Fitting a helical minibinder to an LGFP repeat protein

A protein surface made of short strands and loops poses an awkward chemical problem for a helix. On this LGFP repeat-containing protein from Microbacterium, aromatic and aliphatic side chains lie among acids and exposed backbone, so a binder has to cover greasy patches without stranding the polar groups beside them. The starting point was an 88-residue helical minibinder. All the structures and binding outcomes described here came from computation, and none was measured.

Target sequence: QYPTGPVVCGKLQDGCYQNFQGGAISWTESTGAWETHGVIRTYWRAQDFERGEMGYPTGAVKQMSDAAEQSFQGGTARWDAQTDSVSLIR

Starting binder: MTEKEKREVKAAFAIAVALVLFELERKSGMSFEEFEKLDASAAKEIKKLLKELEKLVKKGSKSSKKKIEKIQEKMLKVLEKAVKEANQ

In the starting model, the binder's first helix lay across the target's strands, with binder A11 against target C16 and W27, and binder I15 among target V7, Y17, Q18, F20, I25 and W27. The fourth helix added hydrogen bonds along one side. A script chose the substitutions, all in the binder, and each round was built on and compared with the current lead.

Round 1 tried K10→Y and R26→L, and the prediction was essentially unchanged. Binder Y10 still leaned on target W27 but gave up lysine's salt bridge to target E29, while position 26 only grazed target Q1 either way. That salt bridge seemed dispensable, but the starting design remained the lead.

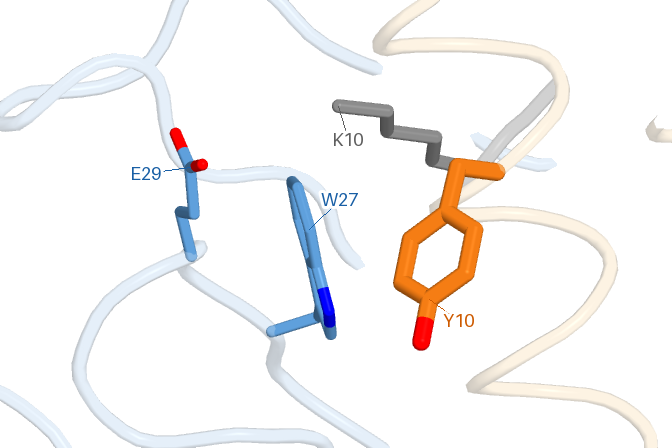
K10→Y beside target W27 and E29, with the old side chain in gray, the new one in orange and target residues in blue. Throughout, dashed lines are the polar contacts of just the one model drawn; some don't hold up in repeat predictions, and the text doesn't count them.

In round 2, A14→Q and E73→F scored level with the lead. Binder Q14 kept alanine's contact with target W27 and added a hydrogen bond to it, and F73 settled against target Y2. Binder I15 meanwhile lost touch with target F20. The new contacts brought no net gain, and neither substitution was kept.

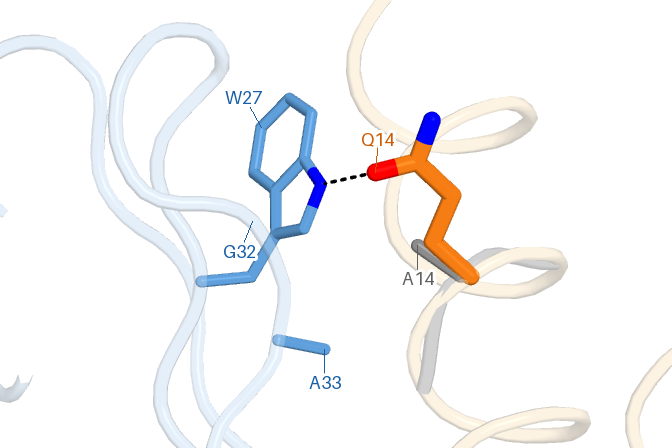
A14→Q with target W27, G32 and A33.

Round 3 combined I15→E, Q72→M and E73→A, and came out far behind in the prediction. The model could not place the binder reliably, leaving no new contacts to read. A carboxylate in I15's largely hydrophobic seat was a likely problem, though methionine also could not replace binder Q72's hydrogen bond to target Q18.

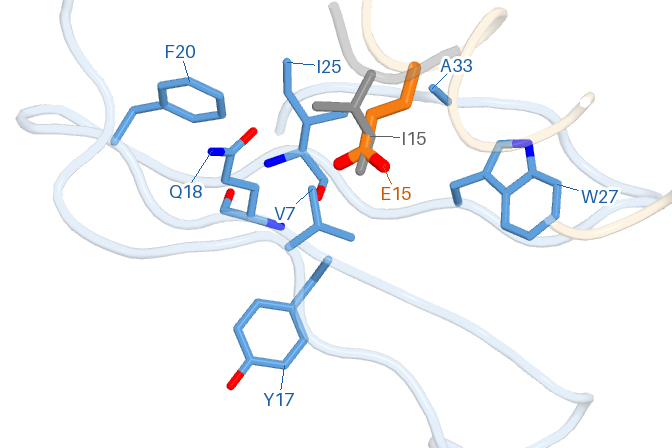
I15→E, laid onto the earlier design's pose, with target V7, Y17, Q18, F20, I25 and W27.

A11→L, E73→L and L76→Y, in round 4, were strongly disfavored by the calculation. Again no dependable binding arrangement emerged. Leucine may have been too large for the space alanine occupied against target C16 and W27, but tyrosine also added bulk where binder L76 had met target Y2.

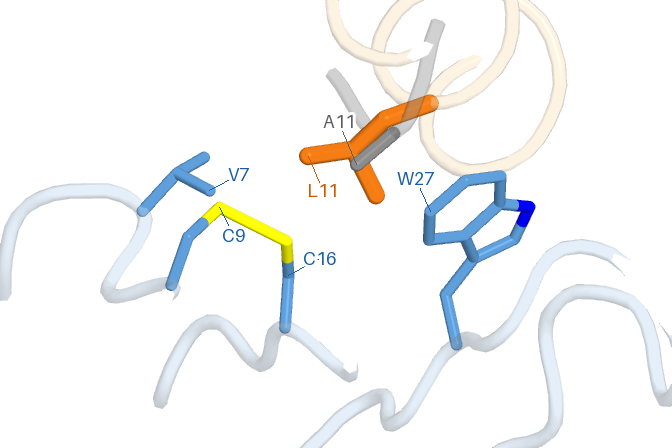
A11→L with target V7, C9, C16 and W27.

For round 5, with E8→K, A11→E and E73→D, the predicted effect was large and negative. The binder's position became uncertain. Glutamate at 11 would have put a charge against the target's cysteine and tryptophan, where shedding water is probably costly. The charge reversal at binder position 8, beside target C9, could also have contributed.

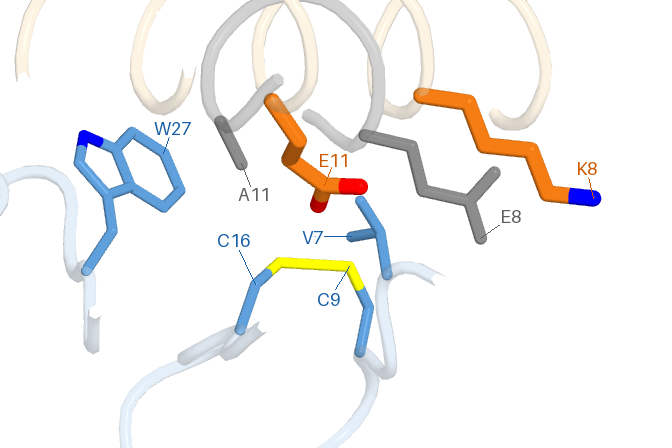
A11→E and E8→K with target V7, C9, C16 and W27.

Round 6 paired A11→F with I15→W and scored far below the lead. The model found no convincing fit. These binder positions sit one helical turn apart and both touched target W27, so two large rings plausibly held the helix off the strands, however hydrophobic they were.

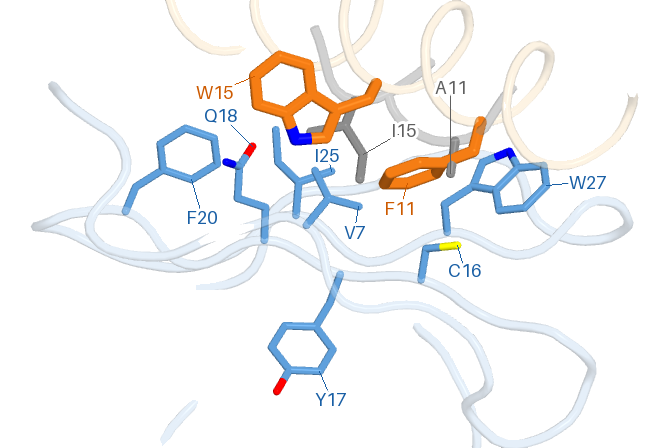
I15→W and A11→F with target V7, C16, Q18, I25 and W27.

Round 7 brought F22→N and E80→D, with a neutral predicted effect. Binder F22 had rested against target E35 and H37, whereas asparagine hydrogen-bonded to E35. The shorter D80 preserved the hydrogen bond to target Y2, and binder A18 lost contact with target I25 and A33. These outer positions appeared to tolerate polar alternatives, but the lead stayed as it was.

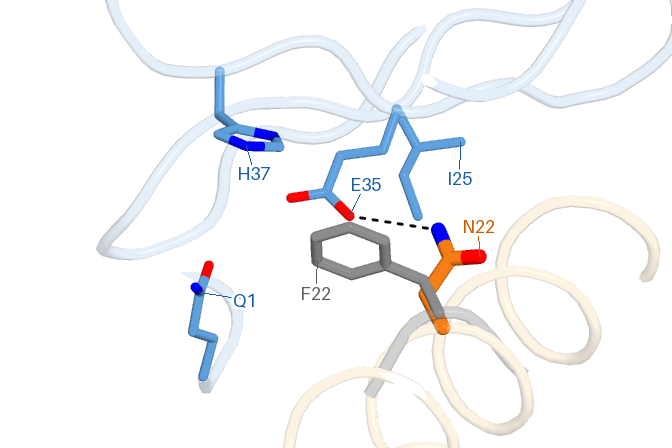
F22→N with target Q1, I25, E35 and H37.

In round 8, R7→H, I15→W and L19→F fell far behind in the prediction. No trustworthy complex was modelled. Histidine was unlikely to sustain binder R7's salt bridge to target D14, and the other two substitutions enlarged side chains that had both touched target F20 and I25. Crowding was a reasonable suspect.

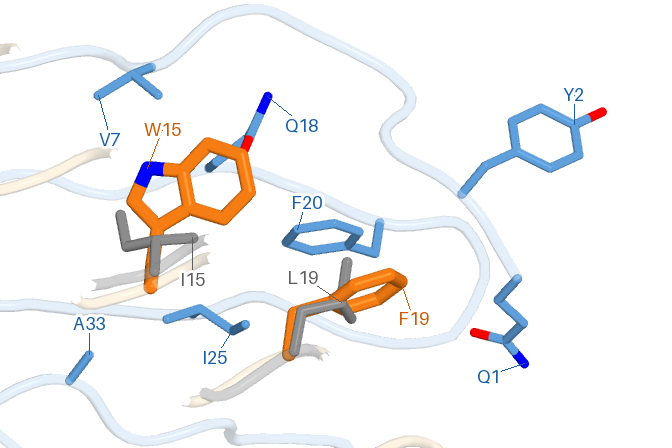
I15→W and L19→F with target V7, Q18, F20 and I25.

The calculation heavily disfavored round 9's A11→T, A14→S and Q72→F. It gave no settled placement for the binder. Threonine is only modestly larger than alanine, but it branches close to the backbone and, like serine, is less suited to a helix. Phenylalanine at 72 also removed the hydrogen-bonding partner of target Q18, so the cause remained ambiguous.

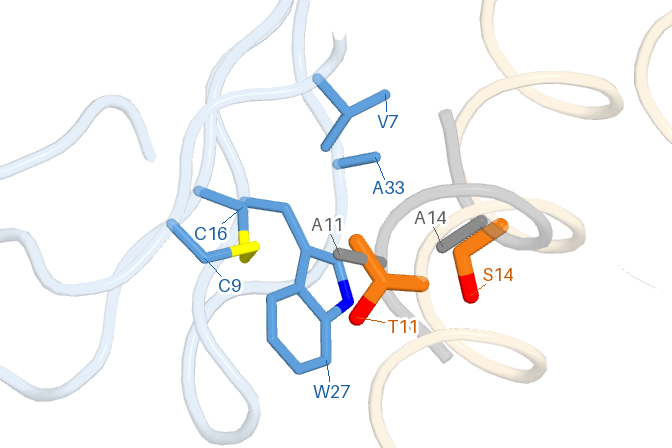
A11→T and A14→S with target C9, C16, W27 and A33.

Round 10, with A11→P, R26→Y and Q72→Y, scored below the lead. Binder P11 still touched target C16 and W27, but binder R7, a turn away, lost its hold on target D14 and W27, perhaps because proline disturbed the helix. Binder Y72 traded the bond to target Q18 for contact with target P3, and Y26 made no lasting contact.

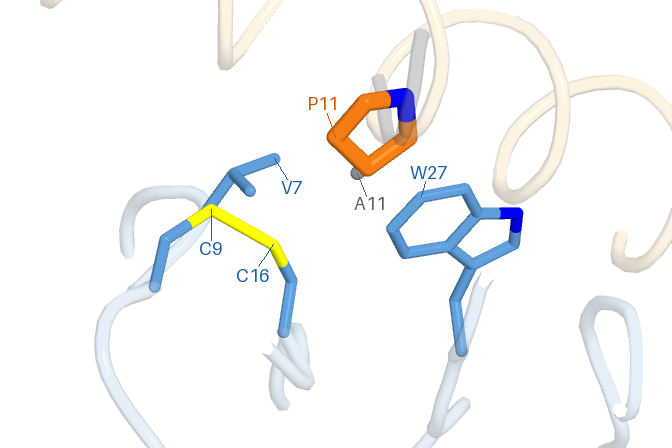
A11→P with target V7, C9, C16 and W27.

R7→F and K77→M made little difference to the prediction in round 11. Binder F7 lay against target D14, C16 and W27 without the salt bridge, and M77 stayed at the fringe of target Y2. Binder K65 and E69 lost their hydrogen bonds to the backbone of target V7. Nonpolar contact may have offset those losses, but the variant was not kept.

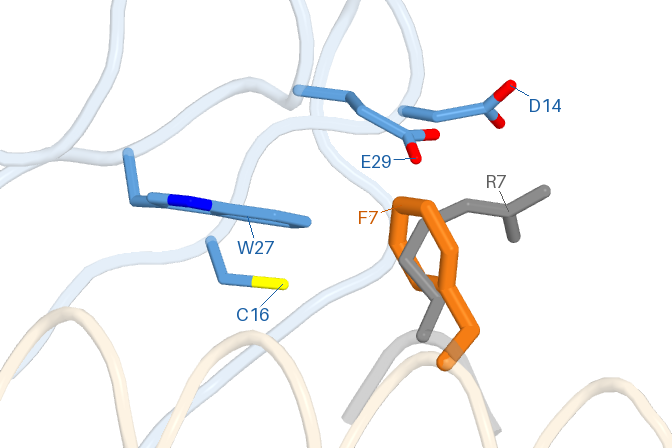
R7→F with target D14, C16, W27 and E29.

Round 12 introduced E23→A and G60→P, and came out ahead in the prediction. Binder A23 still touched target Q1, though without glutamate's hydrogen bond to its backbone, and binder L19 gained contact with target P3. Position 60 lay in a binder loop clear of the target. Alanine suits a helix and proline can stiffen a loop, but the contacts did not reveal which mattered. Both were carried forward in the new lead.

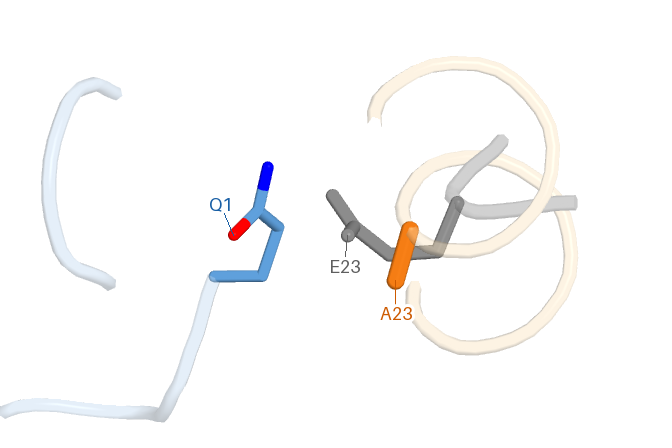
E23→A with target Q1.

In round 13, E8→Q, Q72→I and E80→M scored far below that lead. Binder Q8 kept the contact with target C9, but I72 touched target P3 instead of bonding to Q18, and M80 let go of target Y2. Binder K65 also lost its hydrogen bond to target V7. The fourth helix had shed much of its polar attachment, a plausible reason for the drop.

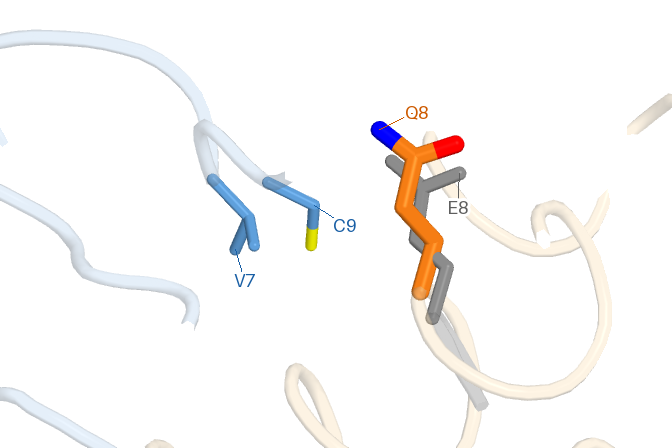
E8→Q with target V7 and C9.

Round 14 tried E8→N, A14→E and L50→V, and the predicted effect was positive. Binder N8 stayed against target C9, while E14 added a hydrogen bond to target W27, whose ring NH is a natural donor for a carboxylate. Binder I15 gained target C16, and binder R26 bonded to target H37. V50, in the third helix, stayed off the interface. Since Q14 had also bonded to W27 without a net gain, that bond alone might not explain the result. All three substitutions entered the current lead.

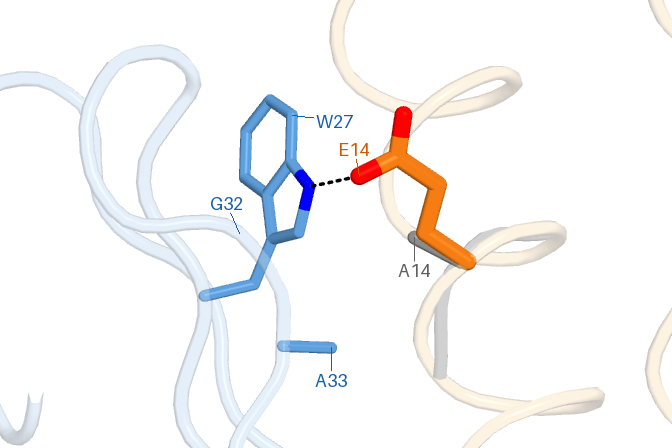
A14→E with target W27, G32 and A33.

Round 15's A11→M, A23→T and K77→L were strongly disfavored by the calculation. Binder M11 reached target V7 as well as C16 and W27, but nearby binder residues lost contacts: N8 with target C9, K10 with W27 and I15 with C16. The longer side chain may have wedged its neighbors away. Binder T23 still touched target Q1, while L77 lost target Y2, and a new salt bridge from binder R26 to target E35 did not make up the difference.

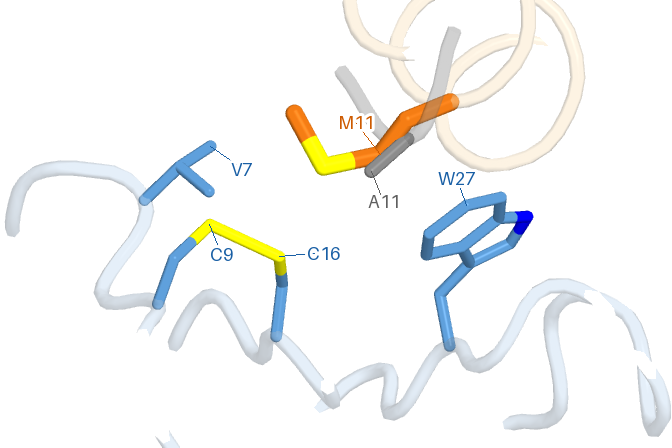
A11→M with target V7, C9, C16 and W27.

Round 16 combined R7→F, Q72→H and E80→R, and came out far behind in the prediction. Binder F7 touched target D14 and W27 with no salt bridge, H72 met target F20 instead of bonding to Q18, and R80 retained the bond to target Y2. Binder A18, F22 and A23 also lost contacts. Because F7 had been tolerated on an earlier lead, suspicion leaned toward the fourth-helix substitutions.

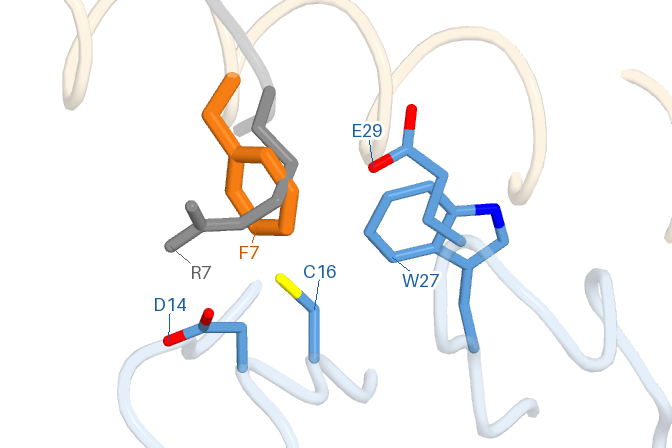
R7→F with target D14, C16, W27 and E29.

The best design overall was the lead from round 14, carrying E8→N, A14→E, E23→A, L50→V and G60→P. It scored far above the starting design, and its interface was modelled with confidence.

Final binder: MTEKEKRNVKAAFEIAVALVLFALERKSGMSFEEFEKLDASAAKEIKKLVKELEKLVKKPSKSSKKKIEKIQEKMLKVLEKAVKEANQ

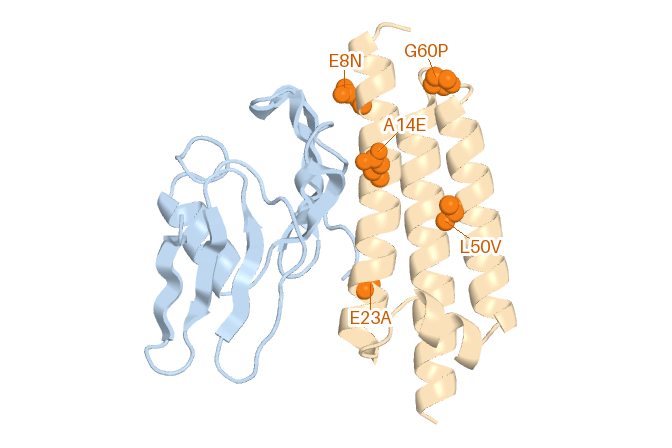
The whole final complex, with the target in pale blue, the binder in pale orange and the side chains that differ from the start as orange spheres.

Because substitutions always came in groups, the lessons are inferences. The predictions favored a close-fitting first helix: alanine at binder position 11 against target C16 and W27, isoleucine at 15 among target V7, I25 and W27, and leucine at 19 against target F20 and I25. Every variant that changed 11 or 15 fell behind, which argues against added bulk or charge there. They also favored glutamine at binder 72 for target Q18, since every variant replacing it fell behind too, and the best design kept a hydrogen-bonding side chain at 80 for target Y2.

The rim was more forgiving, and variants lacking the salt bridge from binder 7 or 10, or the ring at 22, could score level. The favored combination had asparagine at binder 8, glutamate at 14 bonding to target W27 and alanine at 23, along with V50 and P60 away from the target. In these predictions, the target preferred a snug nonpolar center with polar partners around it, and larger side chains in that center were the main thing to avoid.